# Editing a minibinder against a bacterial MoaB/Mog domain-containing protein

The target, a bacterial MoaB/Mog domain-containing protein: MTVTVLTISDRASRGIYEDRSGPEIEAVLRERFPAAVLRREIVADEEPAIRAAFGRHEDADFILTTGGTGIGPRDVTPEATAAWCQRLLPGIAEALREASARETPMAMLSRGTAGLKGRTIVVNFPGSAKAARLGAETLAPVMEHALSMLAGGGHP

The starting design, a 90-residue minibinder: GRTYFMARERPDGRVLLFIIDVPDDPDIPPVVTMVDMPPGTAAEYLGNLEAAKEFARYILENPDEKLKDLFGSEEDRKIAREIAEEILKQ

The predicted pose of the binder on its target:
């Protein structure tokens, strides 16, 4: 399994802020999936840059984003995801928001989504290290089965 | 454009691979990809001393201010510089 973690942050892409969320996601996946190939990249909050990063990683099984999912004027990750993906996966986004809501009422302001293109599943996580880690922990149990289903494998 | 890469085996046997893609257009920023791979999956990258030296020269020719724009983690940037200095002592 190959997973790319994209940190979507203007401040991290300029070296102004240290990315803690990407490494937290990677740590969860490394522990859960010791045989996985894990990639990290940092991208500015610009829709063309985010879509270019999706293209660079279209050979991955998963692209997990962190950041750019709020209601701010620079938050465009869900729009970039929806534009690049062929189909949306609303159940994933719902499960992630539900898990976050148990920790904070601010979860209802997240516009994070999920979708697929070809063999690649894209999932948006919130930008904080704690929320991104929770997102990875919530998603991890279904990741291998989701890829089997996408490849045309059996139903549970 | 030009691609620089360097791989290093970690103490746990996993392989850390740095990839820097530098476009020909100087207005397009370089892209850094960091790859964490299972043991035994990156043999072609390990022991490529010429690629490692080219990567090391690229890292050390750039001031720390520019490396901050490439790496979003101070730890990753420090690792890359330490490895680069070690490689060029050989």

The site centres on the target strand from Val37 to Ile42, with its neighbouring loops and helices. The binder's third strand pairs with it through backbone hydrogen bonds, from binder Met34 to target Arg40 and from binder Asp36 to target Leu38. Each design makes one edit to the incumbent, the best design so far. Every structure, gain and loss described here is a computational estimate, not a measurement.

1. Editing Ser73 to Val, in a binder loop, gives a predicted gain. Serine only grazes target Glu18, whereas valine rests against target Pro23, whose nonpolar ring probably suits its branched hydrocarbon side chain. This design becomes the incumbent.

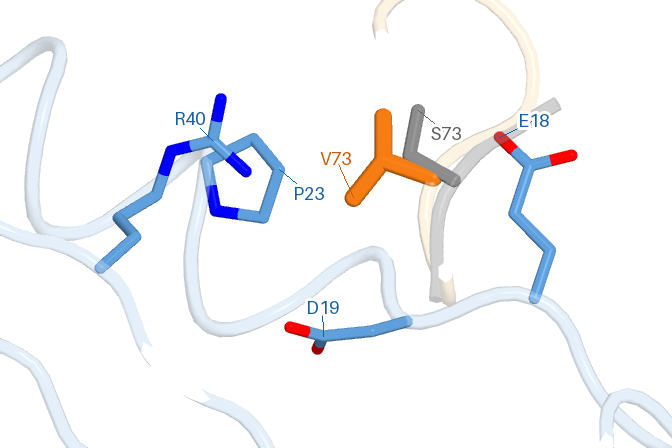
Ser73 to Val, with the old side chain in gray, the new one in orange, and target Glu18, Asp19, Pro23 and Arg40 in blue. The close-ups each come from a single predicted structure, whose polar contacts are dashed; the text counts only contacts that most of the models share.

2. Val32 to Arg, in the binder's third strand, is expected to hurt. Neither side chain does more than brush target Arg40 and Glu41. Binder Glu74 and Arg77 gain polar contacts with target Glu18, so the contacts do not explain the loss. Val32 stays.

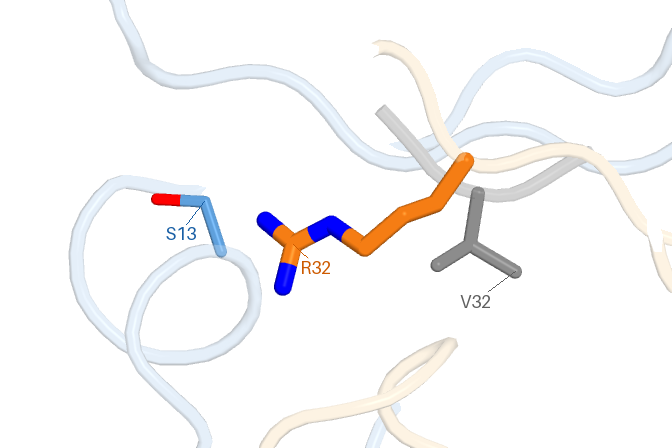
Val32 to Arg, shown with target Ser13.

3. With Met37 to Ala, also in the binder's third strand, predicted affinity is higher. Alanine keeps the contact with target Val37, and binder Pro38 now also meets target Ala36. The smaller side chain may let the adjoining loop settle closer. The incumbent now carries Val73 and Ala37.

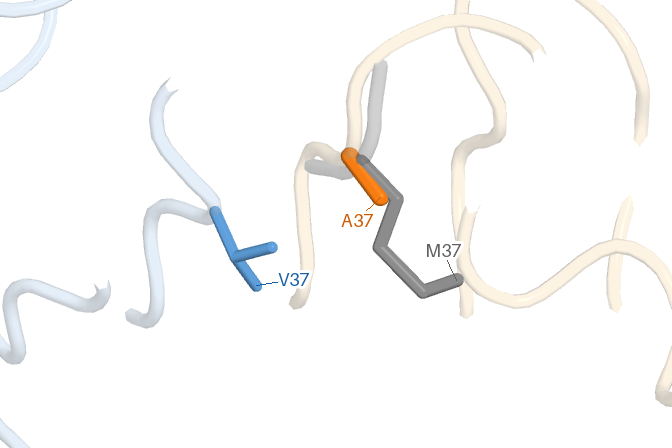
Met37 to Ala, beside target Val37.

4. Asp76 to Ser, in the binder's third helix, brings a large predicted loss. Aspartate forms a salt bridge with target Arg40, while the neutral serine finds no lasting partner. Binder Gly72 also loses its hydrogen bond to target Asp19, and binder Val73 leaves target Pro23, suggesting that the bridge steadies their loop. Asp76 is kept.

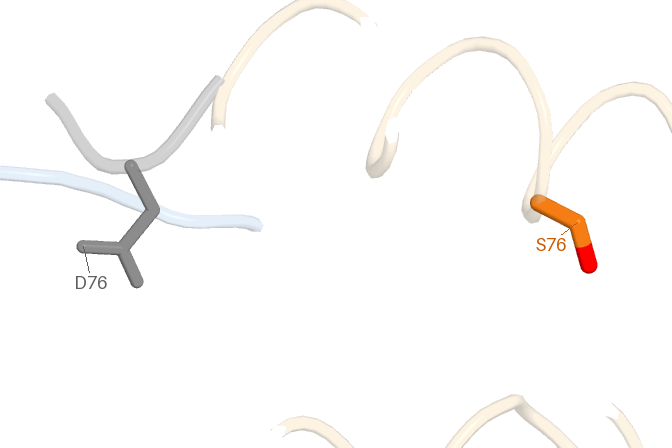
Asp76 to Ser, with the old binder laid onto the new pose.

5. Arg14 to Gln, in the binder's second strand, is predicted to weaken binding greatly. Arginine lies against target Arg30 and hydrogen-bonds to the backbone of target Pro34 and Ala36. The variant cannot be placed reliably, perhaps because glutamine has less reach and fewer hydrogen-bond donors. The incumbent stands.

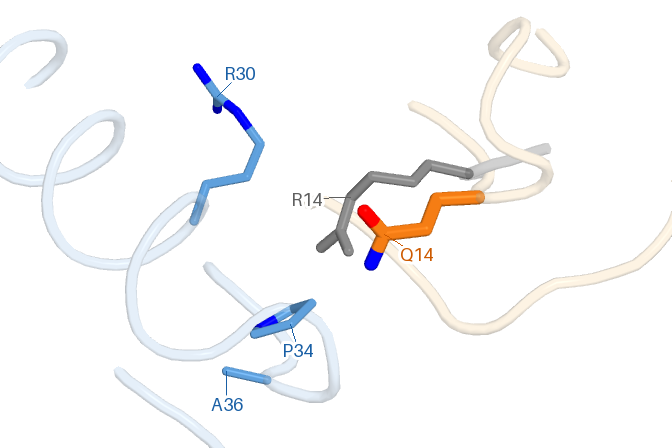
Arg14 to Gln, overlaid on the earlier pose with target Arg30, Pro34 and Ala36.

6. Changing binder Ala37 to His lowers predicted affinity. Both residues touch target Val37, and contacts gained elsewhere, including a hydrogen bond from binder Thr33 to target Glu41, do not compensate. Since alanine outperforms both methionine and histidine, this position seems to prefer a small side chain. Ala37 stays.

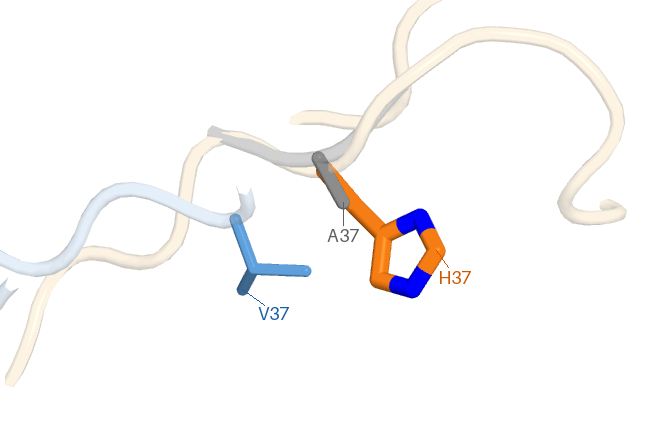
Ala37 to His, beside target Val37.

7. Pro38 to Ser, in the loop after the binder's third strand, is expected to hurt badly. Proline nestles against target Ala35, Ala36 and Val37, but the serine design has no dependable pose. A flexible, polar residue may be a poor substitute for a rigid ring on this nonpolar patch. The edit is dropped.

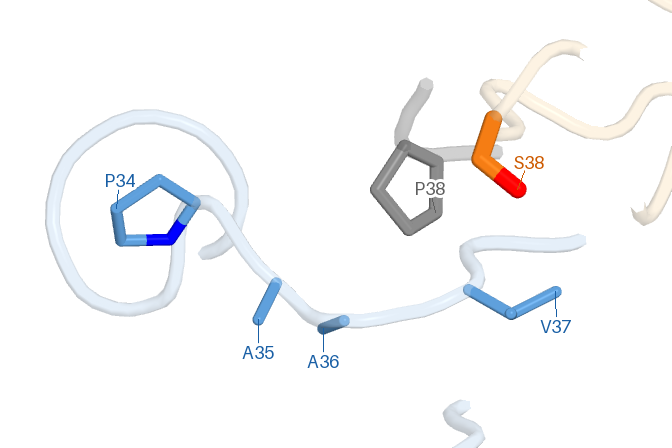
Pro38 to Ser, overlaid on the earlier pose with target Pro34 through Val37.

8. Editing binder Asp76 to Glu gives a predicted loss. The salt bridge to target Arg40 survives, but the longer side chain brings its negative charge near target Glu26, and binder Arg14 no longer leans on target Arg30. Keeping the bridge may be why glutamate costs less than serine, while repulsion may be why it trails aspartate. Asp76 remains.

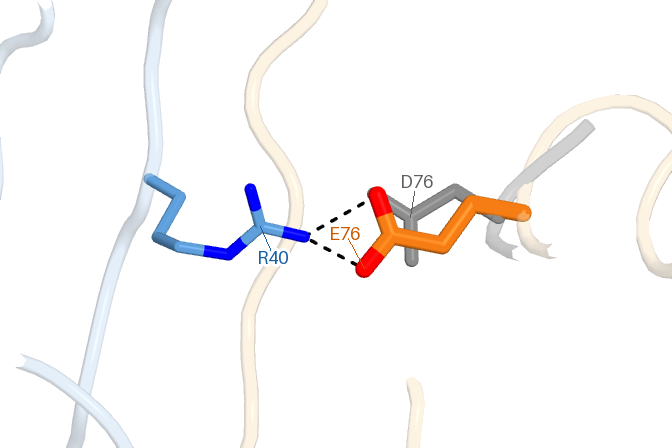
Asp76 to Glu, beside target Arg40.

9. With binder Pro38 to Trp, predicted affinity is far lower. No trustworthy pose emerges, so there are no new contacts to compare. Tryptophan is largely nonpolar, which suggests that proline's fit against target Ala35 through Val37 depends on shape or backbone restraint as well. The incumbent is unchanged.

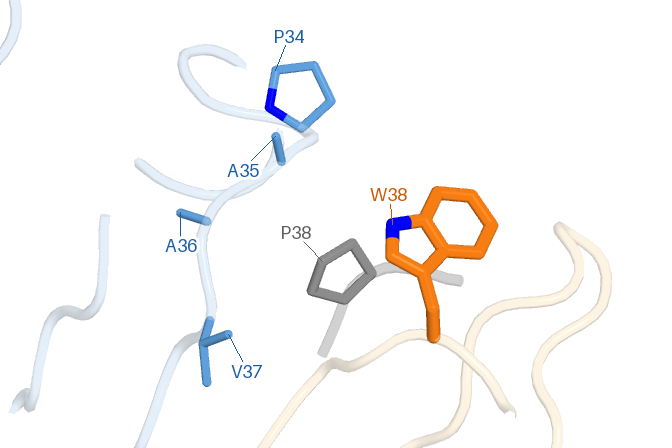
Pro38 to Trp, overlaid on the earlier pose with target Pro34 through Val37.

10. Val35 to Met, in the binder's third strand, produces a large predicted loss. Methionine keeps valine's contact with target Arg39 and also reaches target Val37, but binder Pro38 loses target Ala36. The longer side chain may disturb the neighbouring fit, and valine's branched shape generally suits a strand. Val35 stays.

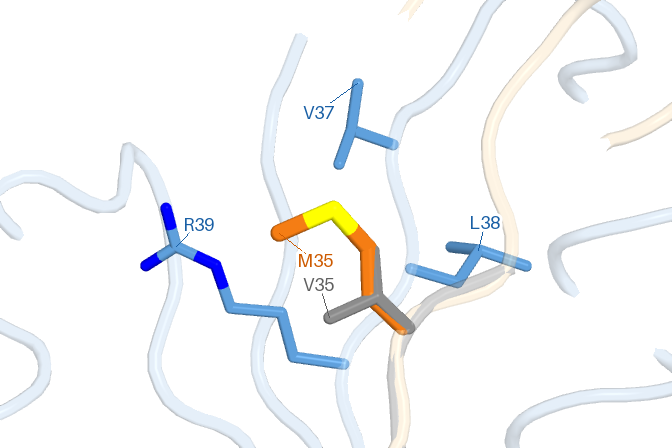
Val35 to Met, with target Val37, Leu38 and Arg39.

11. Gly72 to Tyr, in the loop before the binder's third helix, is predicted to weaken binding sharply. Glycine's backbone hydrogen bond with target Asp19 gives way to packing against target Ala12, Ser13 and Ile42. Glycine may allow a loop geometry worth more than the added surface, and it is retained.

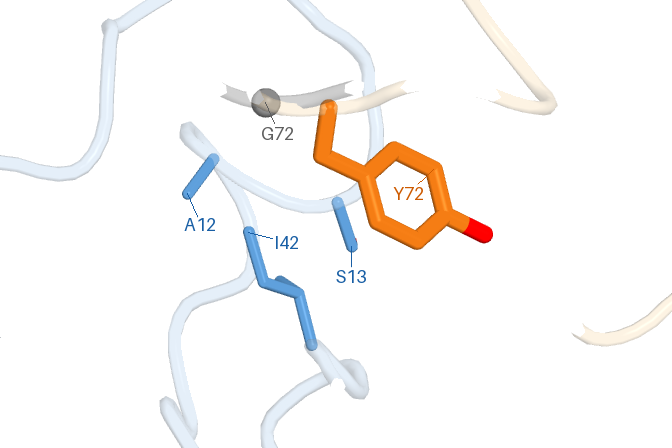
Gly72 to Tyr, with target Ala12, Ser13 and Ile42.

12. For binder Pro38 to Gln, the predicted loss is large. Glutamine still touches target Val37 but gives up Ala35 and Ala36, and binder Arg14 loses its packing with target Arg30. New contacts elsewhere do not rescue the design, again pointing to the fit of proline's compact ring. Pro38 stays.

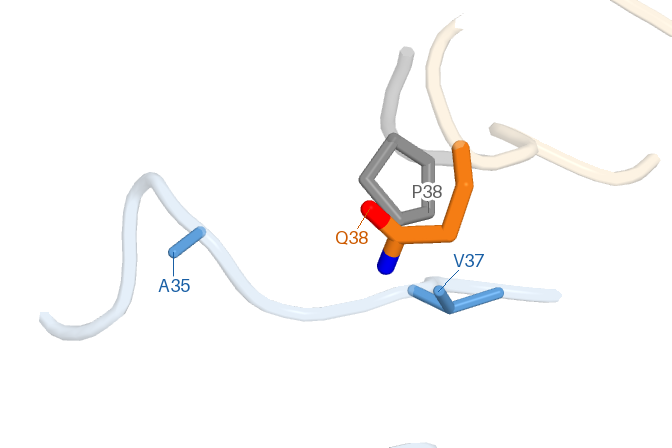
Pro38 to Gln, with the old binder laid onto the new pose beside target Ala35 and Val37.

13. Asp36 to His, in the binder's third strand, is expected to hurt. Histidine keeps the backbone pairing with target Leu38 and replaces a like-charge approach to target Glu26 with a hydrogen bond. However, the salt bridge to target Arg30 becomes simple packing, and binder Arg14 and Pro38 both lose target Ala36. These losses apparently outweigh the relief from repulsion, and Asp36 is kept.

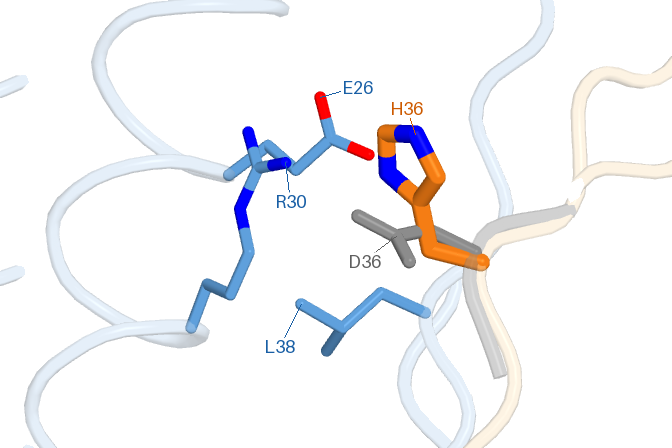
Asp36 to His, with target Glu26, Arg30 and Leu38.

14. Changing binder Asp76 to His makes predicted affinity much lower. Histidine lacks the negative charge that pairs with target Arg40, and the design finds no convincing placement. Together with serine and glutamate, this suggests that charge matters most here and length second. The incumbent holds.

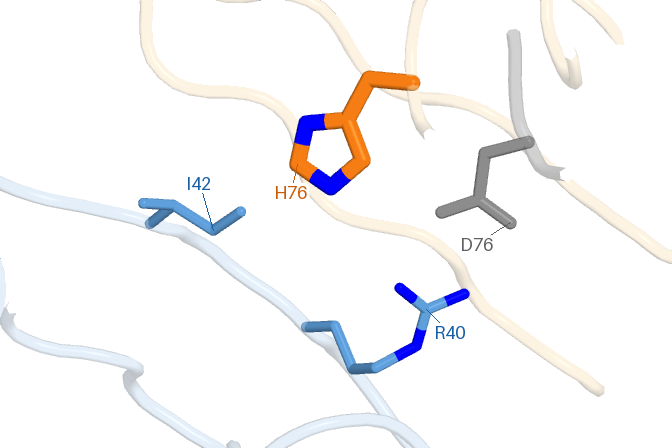
Asp76 to His, overlaid on the earlier pose with target Arg40 and Ile42.

15. Thr33 to Asp, in the binder's third strand, gives a large predicted loss. Threonine only skims target Arg39, Arg40, Glu41 and His57, yet the variant's pose is uncertain. Aspartate's poor strand preference or repulsion from target Glu41 could be responsible, though the contacts cannot settle this. Thr33 stays.

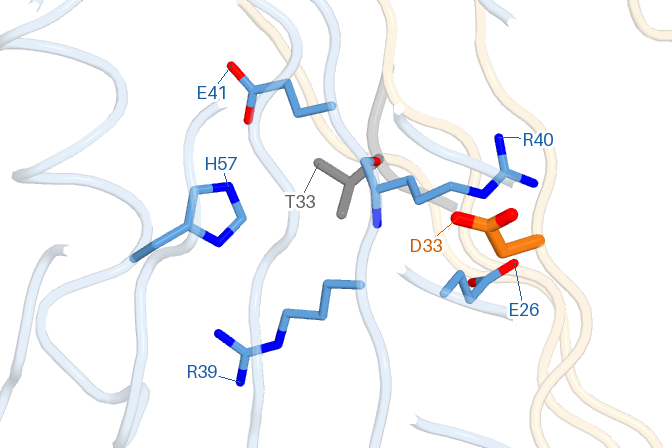
Thr33 to Asp, overlaid on the earlier pose with target Glu26, Arg39, Arg40, Glu41 and His57.

16. Editing binder Pro38 to Glu is predicted to weaken binding severely. The design cannot be positioned with confidence. A flexible, charged side chain probably matches poorly with the target alanines and valine that proline covers. The edit is discarded.

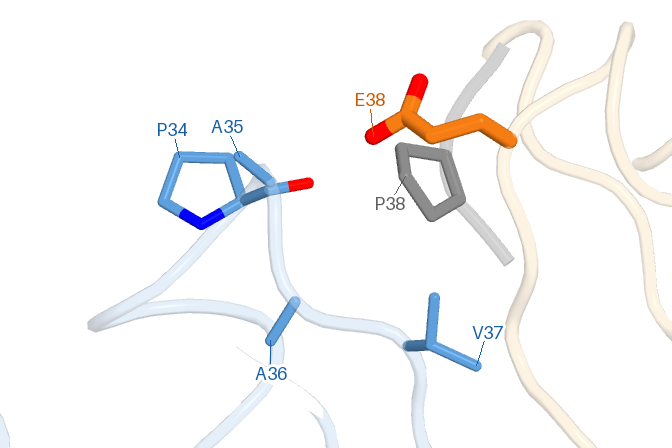
Pro38 to Glu, overlaid on the earlier pose with target Pro34 through Val37.

17. With Asp69 to Asn, in the binder's second helix, predicted affinity is far lower. Both residues make only glancing contact with target Ser13, Arg14 and Gly15. Elsewhere, contacts form with target Gly15 and Glu18, while packing on target Arg30 and Ala36 is lost. Removing a negative charge near target Arg14 may matter, but the local contacts leave the size of the loss unexplained. Asp69 stays.

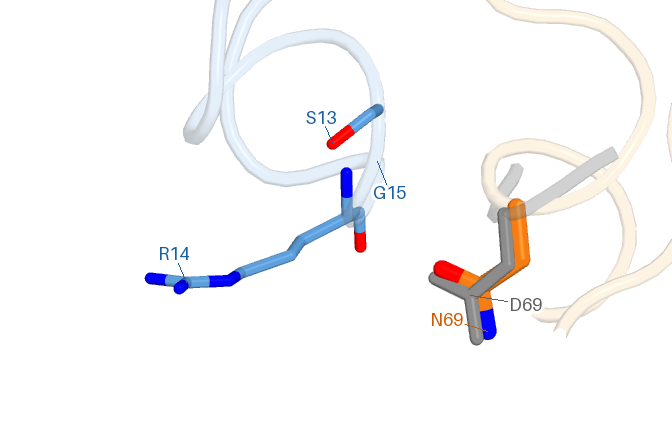
Asp69 to Asn, with target Ser13, Arg14 and Gly15.

The best overall is design 3, which carries Ser73 to Val and Met37 to Ala: GRTYFMARERPDGRVLLFIIDVPDDPDIPPVVTMVDAPPGTAAEYLGNLEAAKEFARYILENPDEKLKDLFGVEEDRKIAREIAEEILKQ

Its predicted affinity is far higher than that of the starting design, and its interface is modelled with confidence.

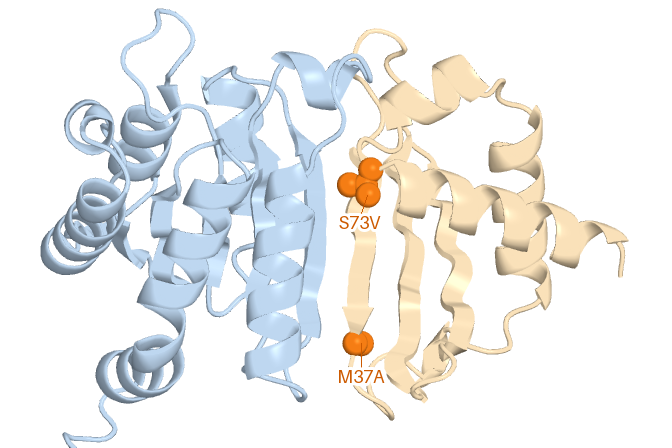
The final complex, with the target in pale blue, the binder in pale orange and the side chains that differ from the start as orange spheres.

Against this target, the predictions favor a binder strand that pairs with the backbone of target Leu38 and Arg40. Along it, they prefer compact residues: binder Val35 against target Arg39, a small Ala37 against target Val37, and then a rigid Pro38 over target Ala35 through Val37. In the loop before the binder's third helix, they favor Gly72 for its backbone bond to target Asp19 and a nonpolar Val73 against target Pro23.

The favored charged contacts are short acidic side chains at binder positions 36 and 76, facing target Arg30 and Arg40 respectively, and a long binder Arg14 reaching the backbone of target Pro34 and Ala36. The predictions argue against removing these charges, replacing the proline, or adding bulk at binder positions 35, 37 and 72, even when new contacts appear. They also favor keeping binder Val32, Thr33 and Asp69, where changes in charge are expected to hurt despite little direct contact with the target.